Editing a minibinder against an archaeal DUF447 protein

One target tyrosine stands out at this site, with side chains from both the third helix and the tail loop of a 64-residue minibinder gathered around it. The target is a DUF447 family protein from Archaea.

Target: MIDIEEYGIHEGISEIILTTISPGGVPNAAPMGLHRKDGRLFARIYNSKTLDNILSKPIAAANIVDDPVLFVQSALSDIESERFELVDSFPLLKDTLGWIIFDCTCKKGENISVVELSPVKGKITARKLQPINRGFNAVIEAAIHATRYVVLKEQKYFDCIEYYNSIVKKCGGEREKNAMRLLYEFIGIQK

Starting binder: DEDEDEDDKEAYFRLQKFLKRNYGEEEADRIISKLKKNGGSIKELRQLLEKLFEKNDEFWIPKQ

Structure prediction before any mutation:
């Protein structure tokens, strides 16, 4: 029996990196909001490679990550096969704080589907006492806006990225600053 | 401007890929055809897509 509280997954939305696998055995990783509400554990998933994989093989894993570079990479680019390891023939990201493998039940929608997540197996690989770092949180916010910017190219999303970058400059360490440098590279800004 | 024309073509391809992935090929083709028939631009297509994202509460827009 998996106690998701032990993984830090509480009421609300947790930002995790979801791994899935294609029919051809190709792993995929993408950031995702993991919802916990009133005893339910679910994700709202746009039509995407992630959803295609879940529809073909209804298994997914949450990877609990404190690496801002990996969040940016998974959001804006493909993750190299060397970054994955297999557990019970299912891909997980290397060097996580922990992971949970789910059986998935999909309620298909027109543009977004609700995927109910039933924990099957999990492992806590590290426990860290971590105070809040506003720089890390700002990278997450910037990356979310970057996923909109690369599609929509609207100035307001770029302005949001710039705002959060100012917080990273003030509050972030080397990893957060490296994540922002990579984020700007992925969105094509190198002035 | 020749560079601007190439950027518009690539932008249409990127948006078309996103629409096909997120709505399916038939619906994506229908949306694009309707916009082209009405003289719509890539900017107008992006605005329609933005309204879709604002209606949904998933924060991350998936990479294509």
């Amino acid at each position: 029996m998996i106690d998701i509280e032990e993984y830090g997954i509480h009421e609300g939305i947790s930002e995790i990196i979801l791994t899935t696998i294609s029919p051809g055995g190709v792993p995929n990783a993408a950031p995702m909001g993991l919802h916990r509400k009133d005893g339910r554990l679910f994700a709202r998933i746009y039509n995407s490679k992630t959803l295609d994989n879940i529809l073909s093989k209804p298994i997914a894993a949450a990877n609990i990550v404190d690496d801002p570079v990996l969040f940016v990479q998974s959001a804006l680019s493909d993750i190299e096969s060397e970054r994955f390891e297999l557990v019970d023939s299912f891909p997980l990201l290397k060097d996580t704080l922990g992971w949970i493998i789910f059986d998935c039940t999909c309620k298909k929608g027109e543009n977004i589907s609700v995927v109910e997540l039933s924990p099957v197996k999990g492992k806590i690989t590290a426990r860290k006492l971590q105070p809040i770092n506003r720089g890390f949180n700002a990278v997450i916010e910037a990356a979310i806006h970057a996923t909109r910017y690369v599609v929509l190219k609207e100035q307001k999303y770029f302005d949001c990225i710039e705002y959060y970058n100012s917080i990273v400059k003030k509050c972030g360490g080397e990893r957060e600053k490296n994540a922002m440098r990579l984020l700007y590279e992925f969105i094509g800004i190198q002035k | 401007d020749e560079d601007e024309d190439e950027d518009d073509k690539e932008a249409y391809f990127r948006l078309q890929k996103f629409l096909k992935r997120n709505y399916g090929e038939e619906e994506a083709d229908r949306i694009i055809s309707k916009l082209k028939k009405n003289g719509g631009s890539i900017k107008e297509l992006r605005q329609l897509l933005e309204k879709l994202f604002e209606k949904n509460d998933e924060f991350w827009i998936p990479k294509q």

Nothing here comes from the bench: the structures and all changes in binding are computed. Each round edits the parent, meaning the best binder so far.

Round 1. Tyrosine goes in place of Trp60, a tail residue that hydrogen-bonds to target Glu15 and fills a pocket of Pro31, Met32, Phe71, Ala75, Ile140, Ala143 and Ile144. Predicted affinity falls, so tryptophan stays. The variant cannot be placed reliably, but a smaller ring probably underfills this hydrophobic pocket.

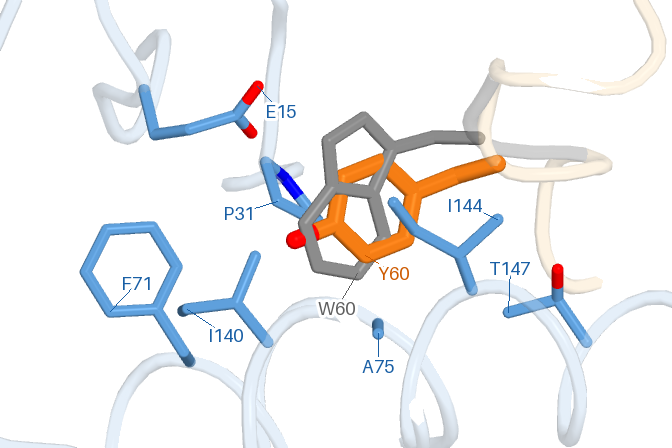
Tyrosine (new, orange) in place of Trp60 (old, gray), with target residues including Glu15, Phe71 and Ile144 in blue. The close-ups each come from a single predicted structure, whose polar contacts are dashed; the text follows the consensus of the predictions, so the two can differ.

Round 2. The edit is lysine in place of Tyr23, which grazes target Asn111 from helix 1. Computed binding holds level and the parent stands. Lysine forms a salt bridge with target Glu110, perhaps too exposed to water to be worth much.

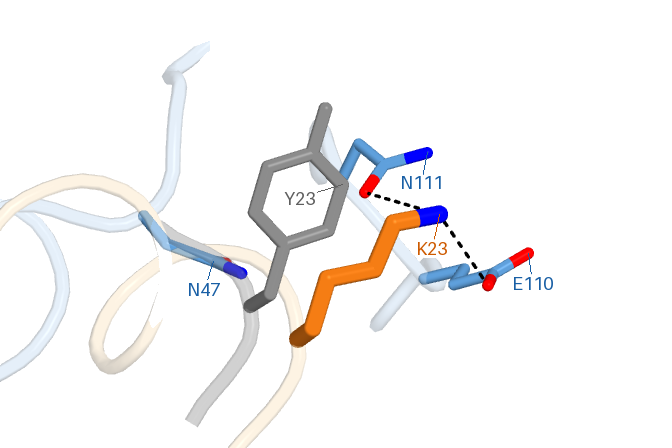
Lysine in place of Tyr23, near target Asn47, Glu110 and Asn111.

Round 3. Helix 3 gets histidine in place of Gln47, which only brushes target Glu154. Predicted affinity is about the same, and the edit is dropped. Histidine finds no lasting partner, suggesting a peripheral position.

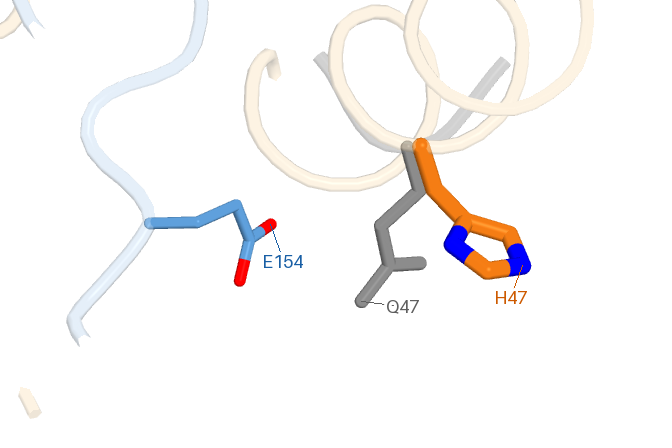
Histidine in place of Gln47, near target Glu154.

Round 4. Glutamine goes in place of Asn22, a helix 1 residue resting against target Asn47. Computed binding goes up sharply, making this the parent. Gln22 makes hydrogen bonds involving backbone atoms with target Asn47 and Asn111, while binder Arg14 gains contacts with target Val151 and Lys153. The extra methylene may let the whole helix settle better.

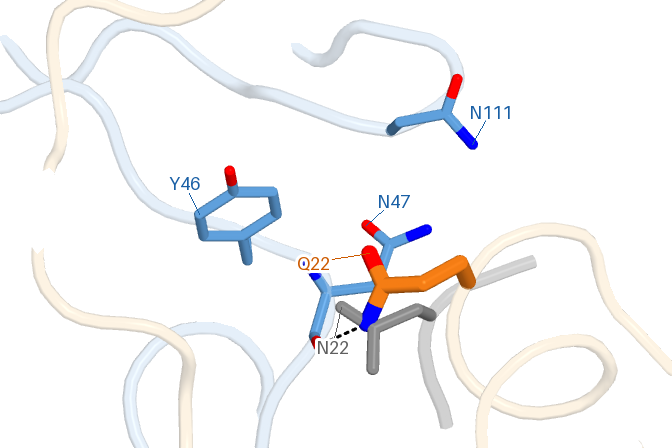
Glutamine in place of Asn22, with target Tyr46, Asn47 and Asn111.

Round 5. Next is lysine in place of Arg21, which reaches from helix 1 to hydrogen-bond the backbone of target Ser48 and pair with Asp52. The modelled interface is no better or worse, so arginine remains. Lysine loses the hydrogen bond but keeps the salt bridge, so the charge is probably what counts.

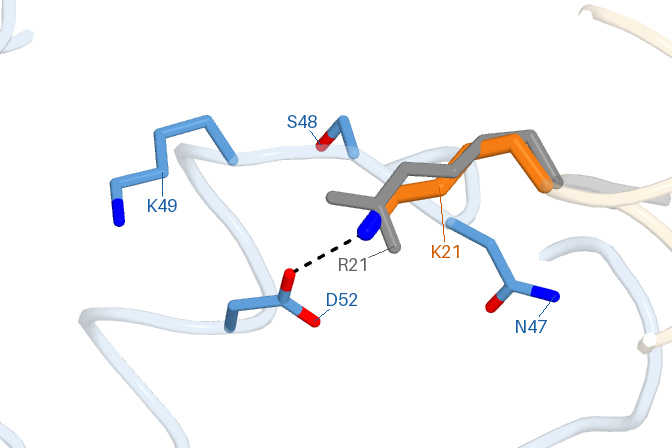
Lysine in place of Arg21, with target Asn47, Ser48 and Asp52.

Round 6. Asparagine goes in place of Phe53, which lies in helix 3 against target Tyr46 and Leu152. This is predicted to destabilize the complex severely and is discarded. No dependable pose emerges, though a short polar amide would plausibly cover this greasy patch poorly.

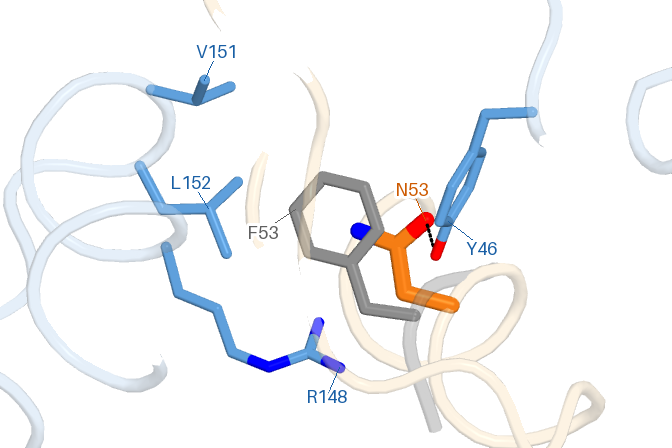
Asparagine in place of Phe53, with target Tyr46, Val151 and Leu152.

Round 7. The tail gets tyrosine in place of Phe59, which touches target Ile144 and hydrogen-bonds through its backbone to Arg148. Computed binding hardly moves, leaving the parent as it is. Both contacts persist, and the hydroxyl appears to add nothing useful.

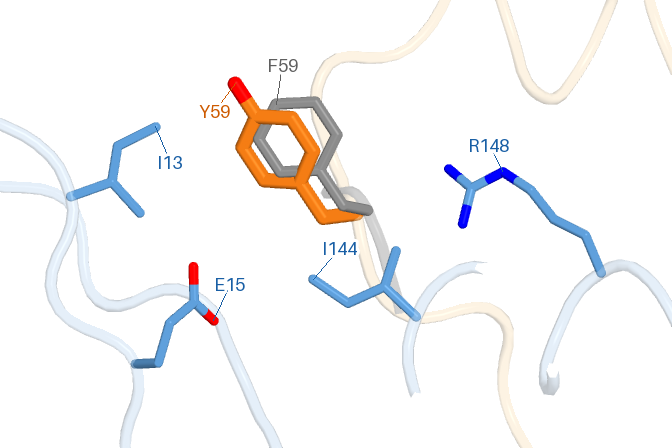
Tyrosine in place of Phe59, with target Ile144 and Arg148.

Round 8. Glutamate goes in place of Gln22, the hydrogen-bond partner of target Asn47 and Asn111. Predicted affinity falls steeply, and glutamine stays. Glutamate keeps the Asn47 bonds and touches target Tyr46, but loses the Asn111 bond. With the shape nearly unchanged, the likely cost is partly burying an unpaired negative charge.

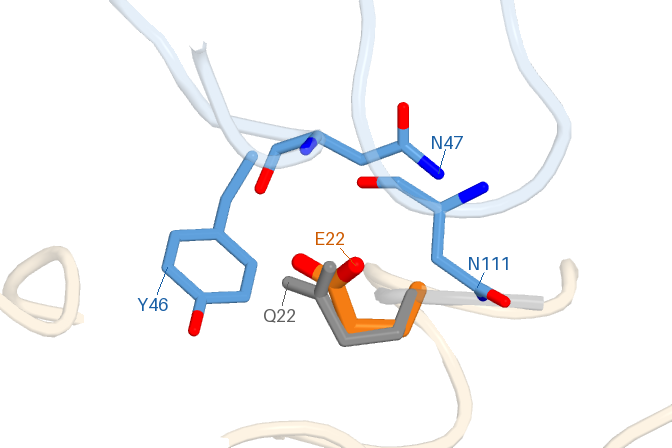
Glutamate in place of Gln22, with target Tyr46, Asn47 and Asn111.

Round 9. Two edits come together: methionine in place of Phe53, which contacts target Tyr46 and Leu152, and aspartate in place of Phe59, which contacts target Ile144 and Arg148. The modelled interface improves, and both enter the parent. Met53 lies along target Arg148, Val151 and Leu152, with its backbone bonded to Tyr46 and Arg148. Asp59 keeps the backbone bond to target Arg148 and adds a hydrogen bond to His35. A flexible hydrophobe and a new polar contact could each help, but their shares cannot be separated.

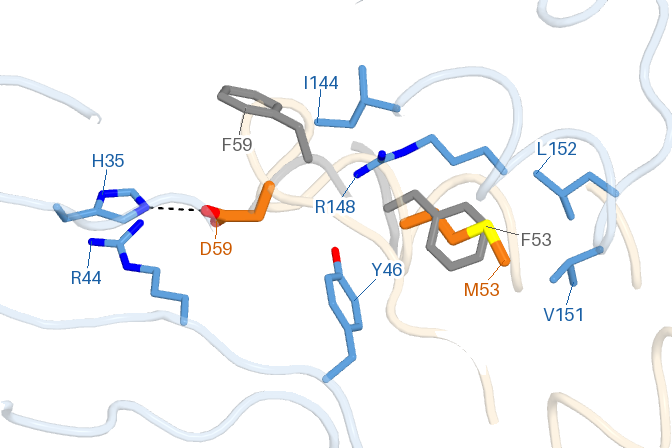
Methionine in place of Phe53 and aspartate in place of Phe59, with target His35, Tyr46, Arg148 and Leu152.

Round 10. Leucine goes in place of Gln22, still bonded to target Asn47 and Asn111. Predicted affinity holds steady, so the parent keeps glutamine. Leucine leans on target Tyr46 and Asn111 and retains a backbone bond to Asn47. A neutral side chain somewhat bulkier than asparagine seems sufficient, with or without an amide.

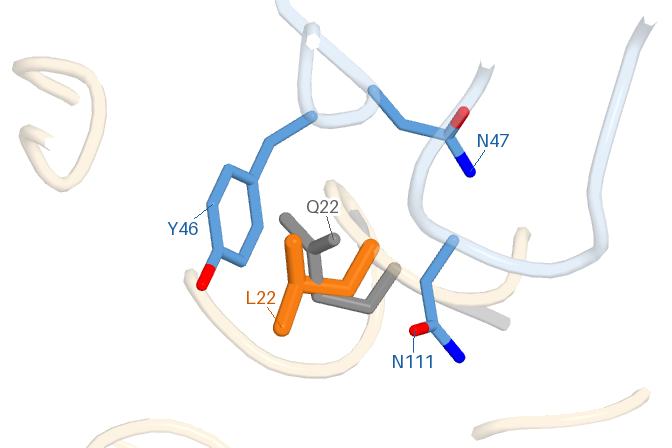
Leucine in place of Gln22, with target Tyr46, Asn47 and Asn111.

Round 11. This round puts aspartate in place of Tyr23, which rests on target Glu110 and Asn111, and arginine in place of Glu58, a tail residue touching target Ile13 and salt-bridged to Arg44. Computed binding goes down, and neither is kept. Asp23 bonds to target Asn111 but sits near Glu110, while Arg58 gives up the salt bridge and approaches target Arg148. Either like-charge pairing could be responsible.

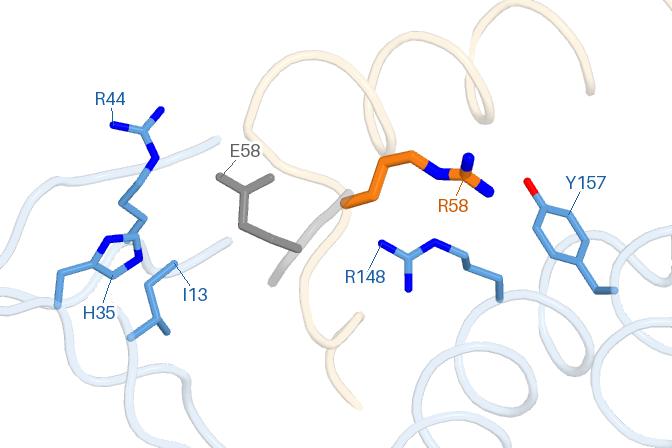
Arginine in place of Glu58, with target Ile13, Arg44 and Arg148.

Round 12. Early in helix 1, lysine goes in place of Glu6, which has no stable contact with the target. The modelled interface is essentially unaffected and the parent stands. Lysine also finds no partner, so the reversed charge is probably too distant to matter.

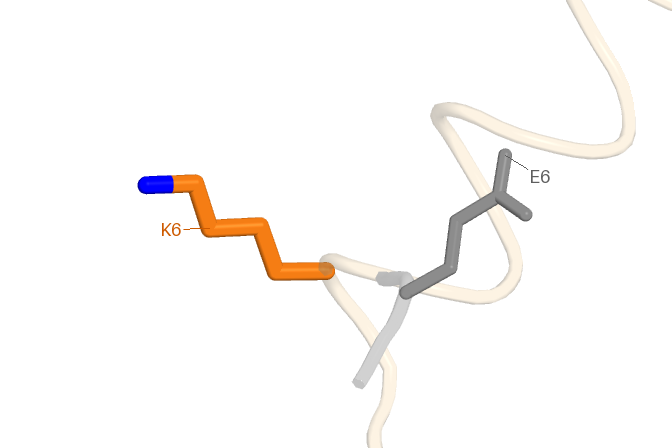
Lysine in place of Glu6, with the old binder overlaid on the new pose and no target residue near enough to draw.

Round 13. Methionine goes in place of Leu52, which touches target Tyr46 and Asn111 from helix 3 and bonds to Tyr46 through its backbone. Predicted affinity rises, giving a new parent. Met52 keeps only the packing against Tyr46, and several backbone bonds disappear. However, binder Gln22 now touches that tyrosine, and binder Asp59 hydrogen-bonds to it and pairs with target Arg44. The benefit may come from this rearrangement.

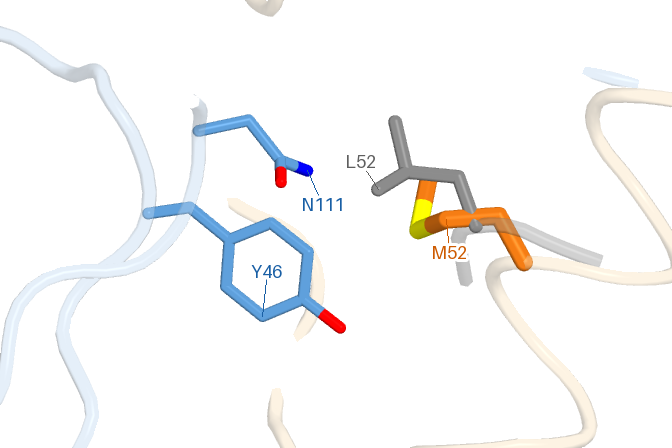
Methionine in place of Leu52, with target Tyr46 and Asn111.

Round 14. The edits are isoleucine in place of Lys36, on helix 2 with no lasting target contact, and aspartate in place of Asn56, a tail residue hydrogen-bonded to target Arg44 and, through its backbone, Arg148. The modelled interface deteriorates, so both are dropped. Asp56 turns to target Tyr46, Asn111 and Ile112, and binder Met52 loses Tyr46. The contacts point toward the aspartate, though this pair alone cannot establish that.

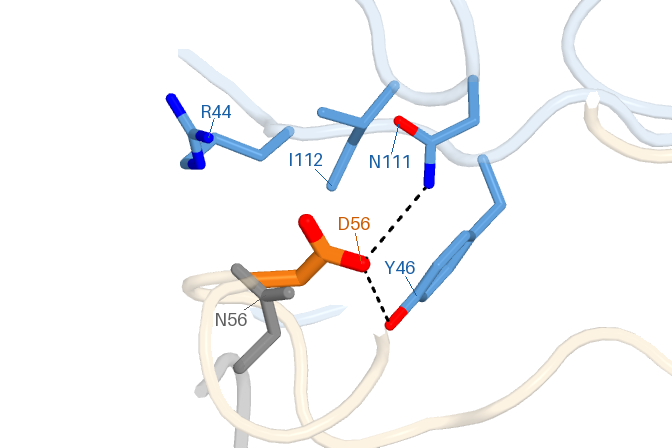
Aspartate in place of Asn56, with target Arg44, Tyr46, Asn111 and Ile112.

Round 15. Now aspartate in place of Asn56 comes alone, starting from the same bonds to target Arg44 and Arg148. Computed binding goes far down, and asparagine stays. Only the Arg148 bond survives, while binder Glu58 loses its salt bridge to target Arg44 and binder Met52 again leaves Tyr46. Another acid in an already acidic stretch may distort the loop. The contacts do not explain why round 14 is milder.

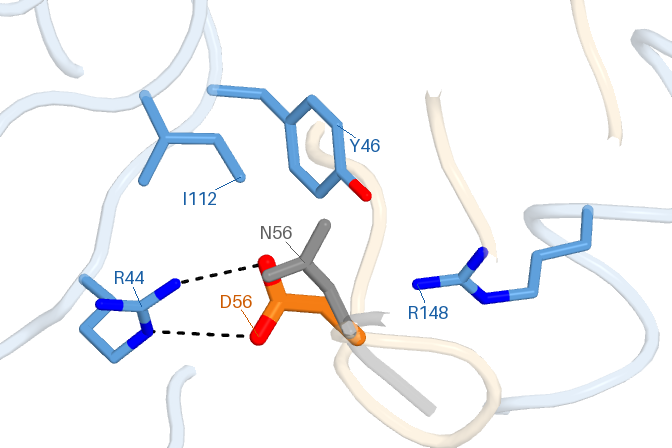
Aspartate in place of Asn56, with target Arg44, Tyr46, Ile112 and Arg148.

Round 16. Lysine in place of Tyr23 returns, with the ring now lying against target Glu110 and Asn111. Predicted affinity falls, so tyrosine remains. The Glu110 salt bridge forms again, but binder Leu15 loses target Val151 and binder Met52 loses target Tyr46. The edit was neutral in round 2, perhaps because the ring then had little packing to give up.

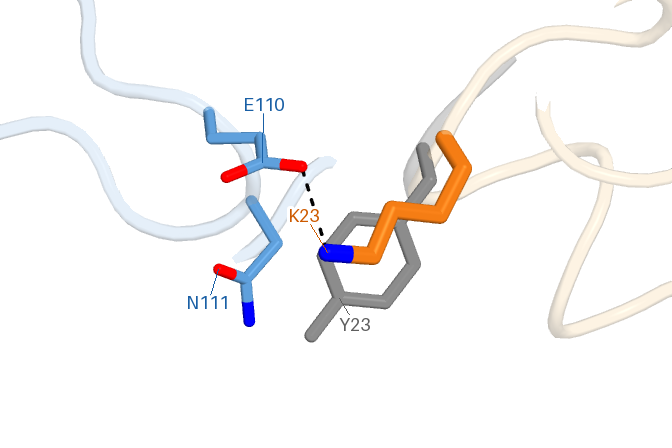
Lysine in place of Tyr23, with target Glu110 and Asn111.

Round 17. Lysine goes in place of binder Arg46, which contacts target Leu152 and Glu154 from helix 3, along with tyrosine in place of Trp60 in the hydrophobic pocket. The pair is predicted to destabilize the complex and is set aside. Lys46 keeps its contacts and adds a salt bridge to target Glu154, whereas Tyr60 loses target Glu15, Met32, Phe71 and Ile140. Given round 1, the smaller ring is the likelier cause.

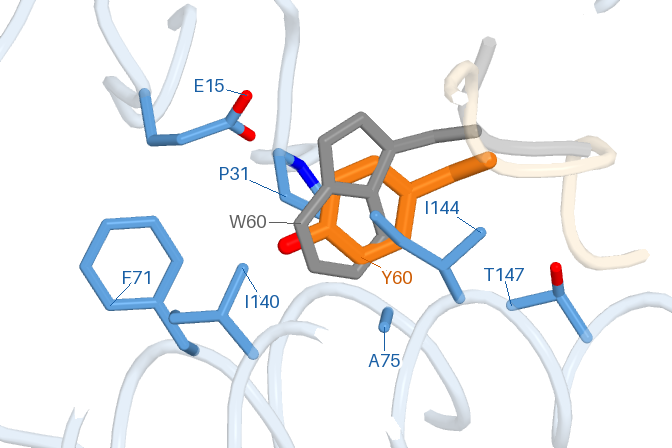
Tyrosine in place of Trp60, with target Glu15, Pro31, Phe71 and Ile140.

Round 18. Methionine goes in place of Leu15, which meets target Val151 and Leu152 from helix 1, and valine in place of Glu58, the partner of target Ile13 and Arg44. Computed binding is about unchanged, and neither is adopted. Met15 covers the same patch, while Val58 rests on target Arg44, Tyr46 and Ile112 and bonds through its backbone to Arg148. These contacts may offset the lost salt bridge.

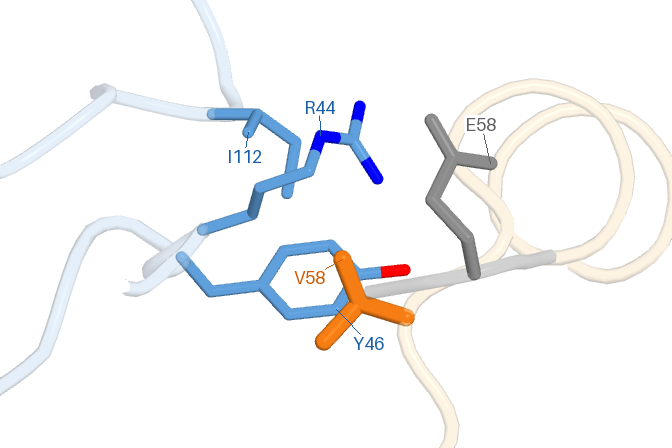
Valine in place of Glu58, with the old binder overlaid on the new pose beside target Arg44, Tyr46 and Ile112.

The best design is the parent from round 13, carrying Gln22, Met52, Met53 and Asp59. Its predicted binding is far better than that of the starting binder, and its interface is modelled with confidence.

Final binder: DEDEDEDDKEAYFRLQKFLKRQYGEEEADRIISKLKKNGGSIKELRQLLEKMMEKNDEDWIPKQ

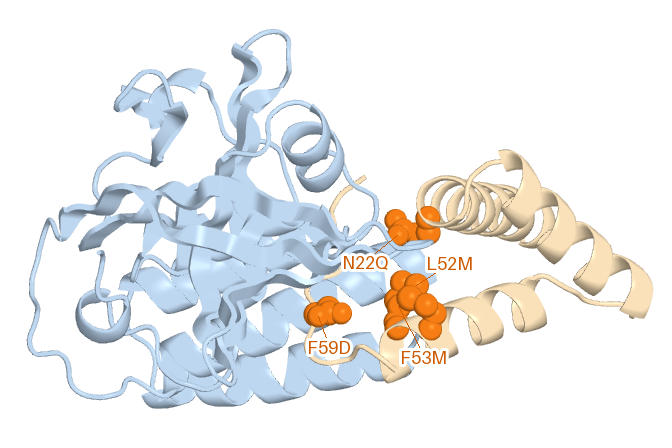
The final complex, with the target pale blue, the binder pale orange and side chains that differ from the start as orange spheres.

In the binder's tail, the predictions favor tryptophan at 60, filling the target's hydrophobic pocket and bonding to Glu15, and neutral asparagine at 56. Acids at 58 and 59 pair with target Arg44, although valine at 58 is tolerated alongside methionine at 15. On helix 3, they favor flexible hydrophobes: methionine at 52 against target Tyr46, and methionine at 53 (tested only with Asp59) against target Val151 and Leu152. On helix 1, they favor a positive charge at 21 for target Asp52, glutamine or leucine at 22, and tyrosine at 23.

The same predictions argue against shrinking the ring at 60, putting a small polar residue at 53, or placing an acid at 22 or 56. Less certainly, they also disfavor adding like charges beside target Glu110 and Arg148.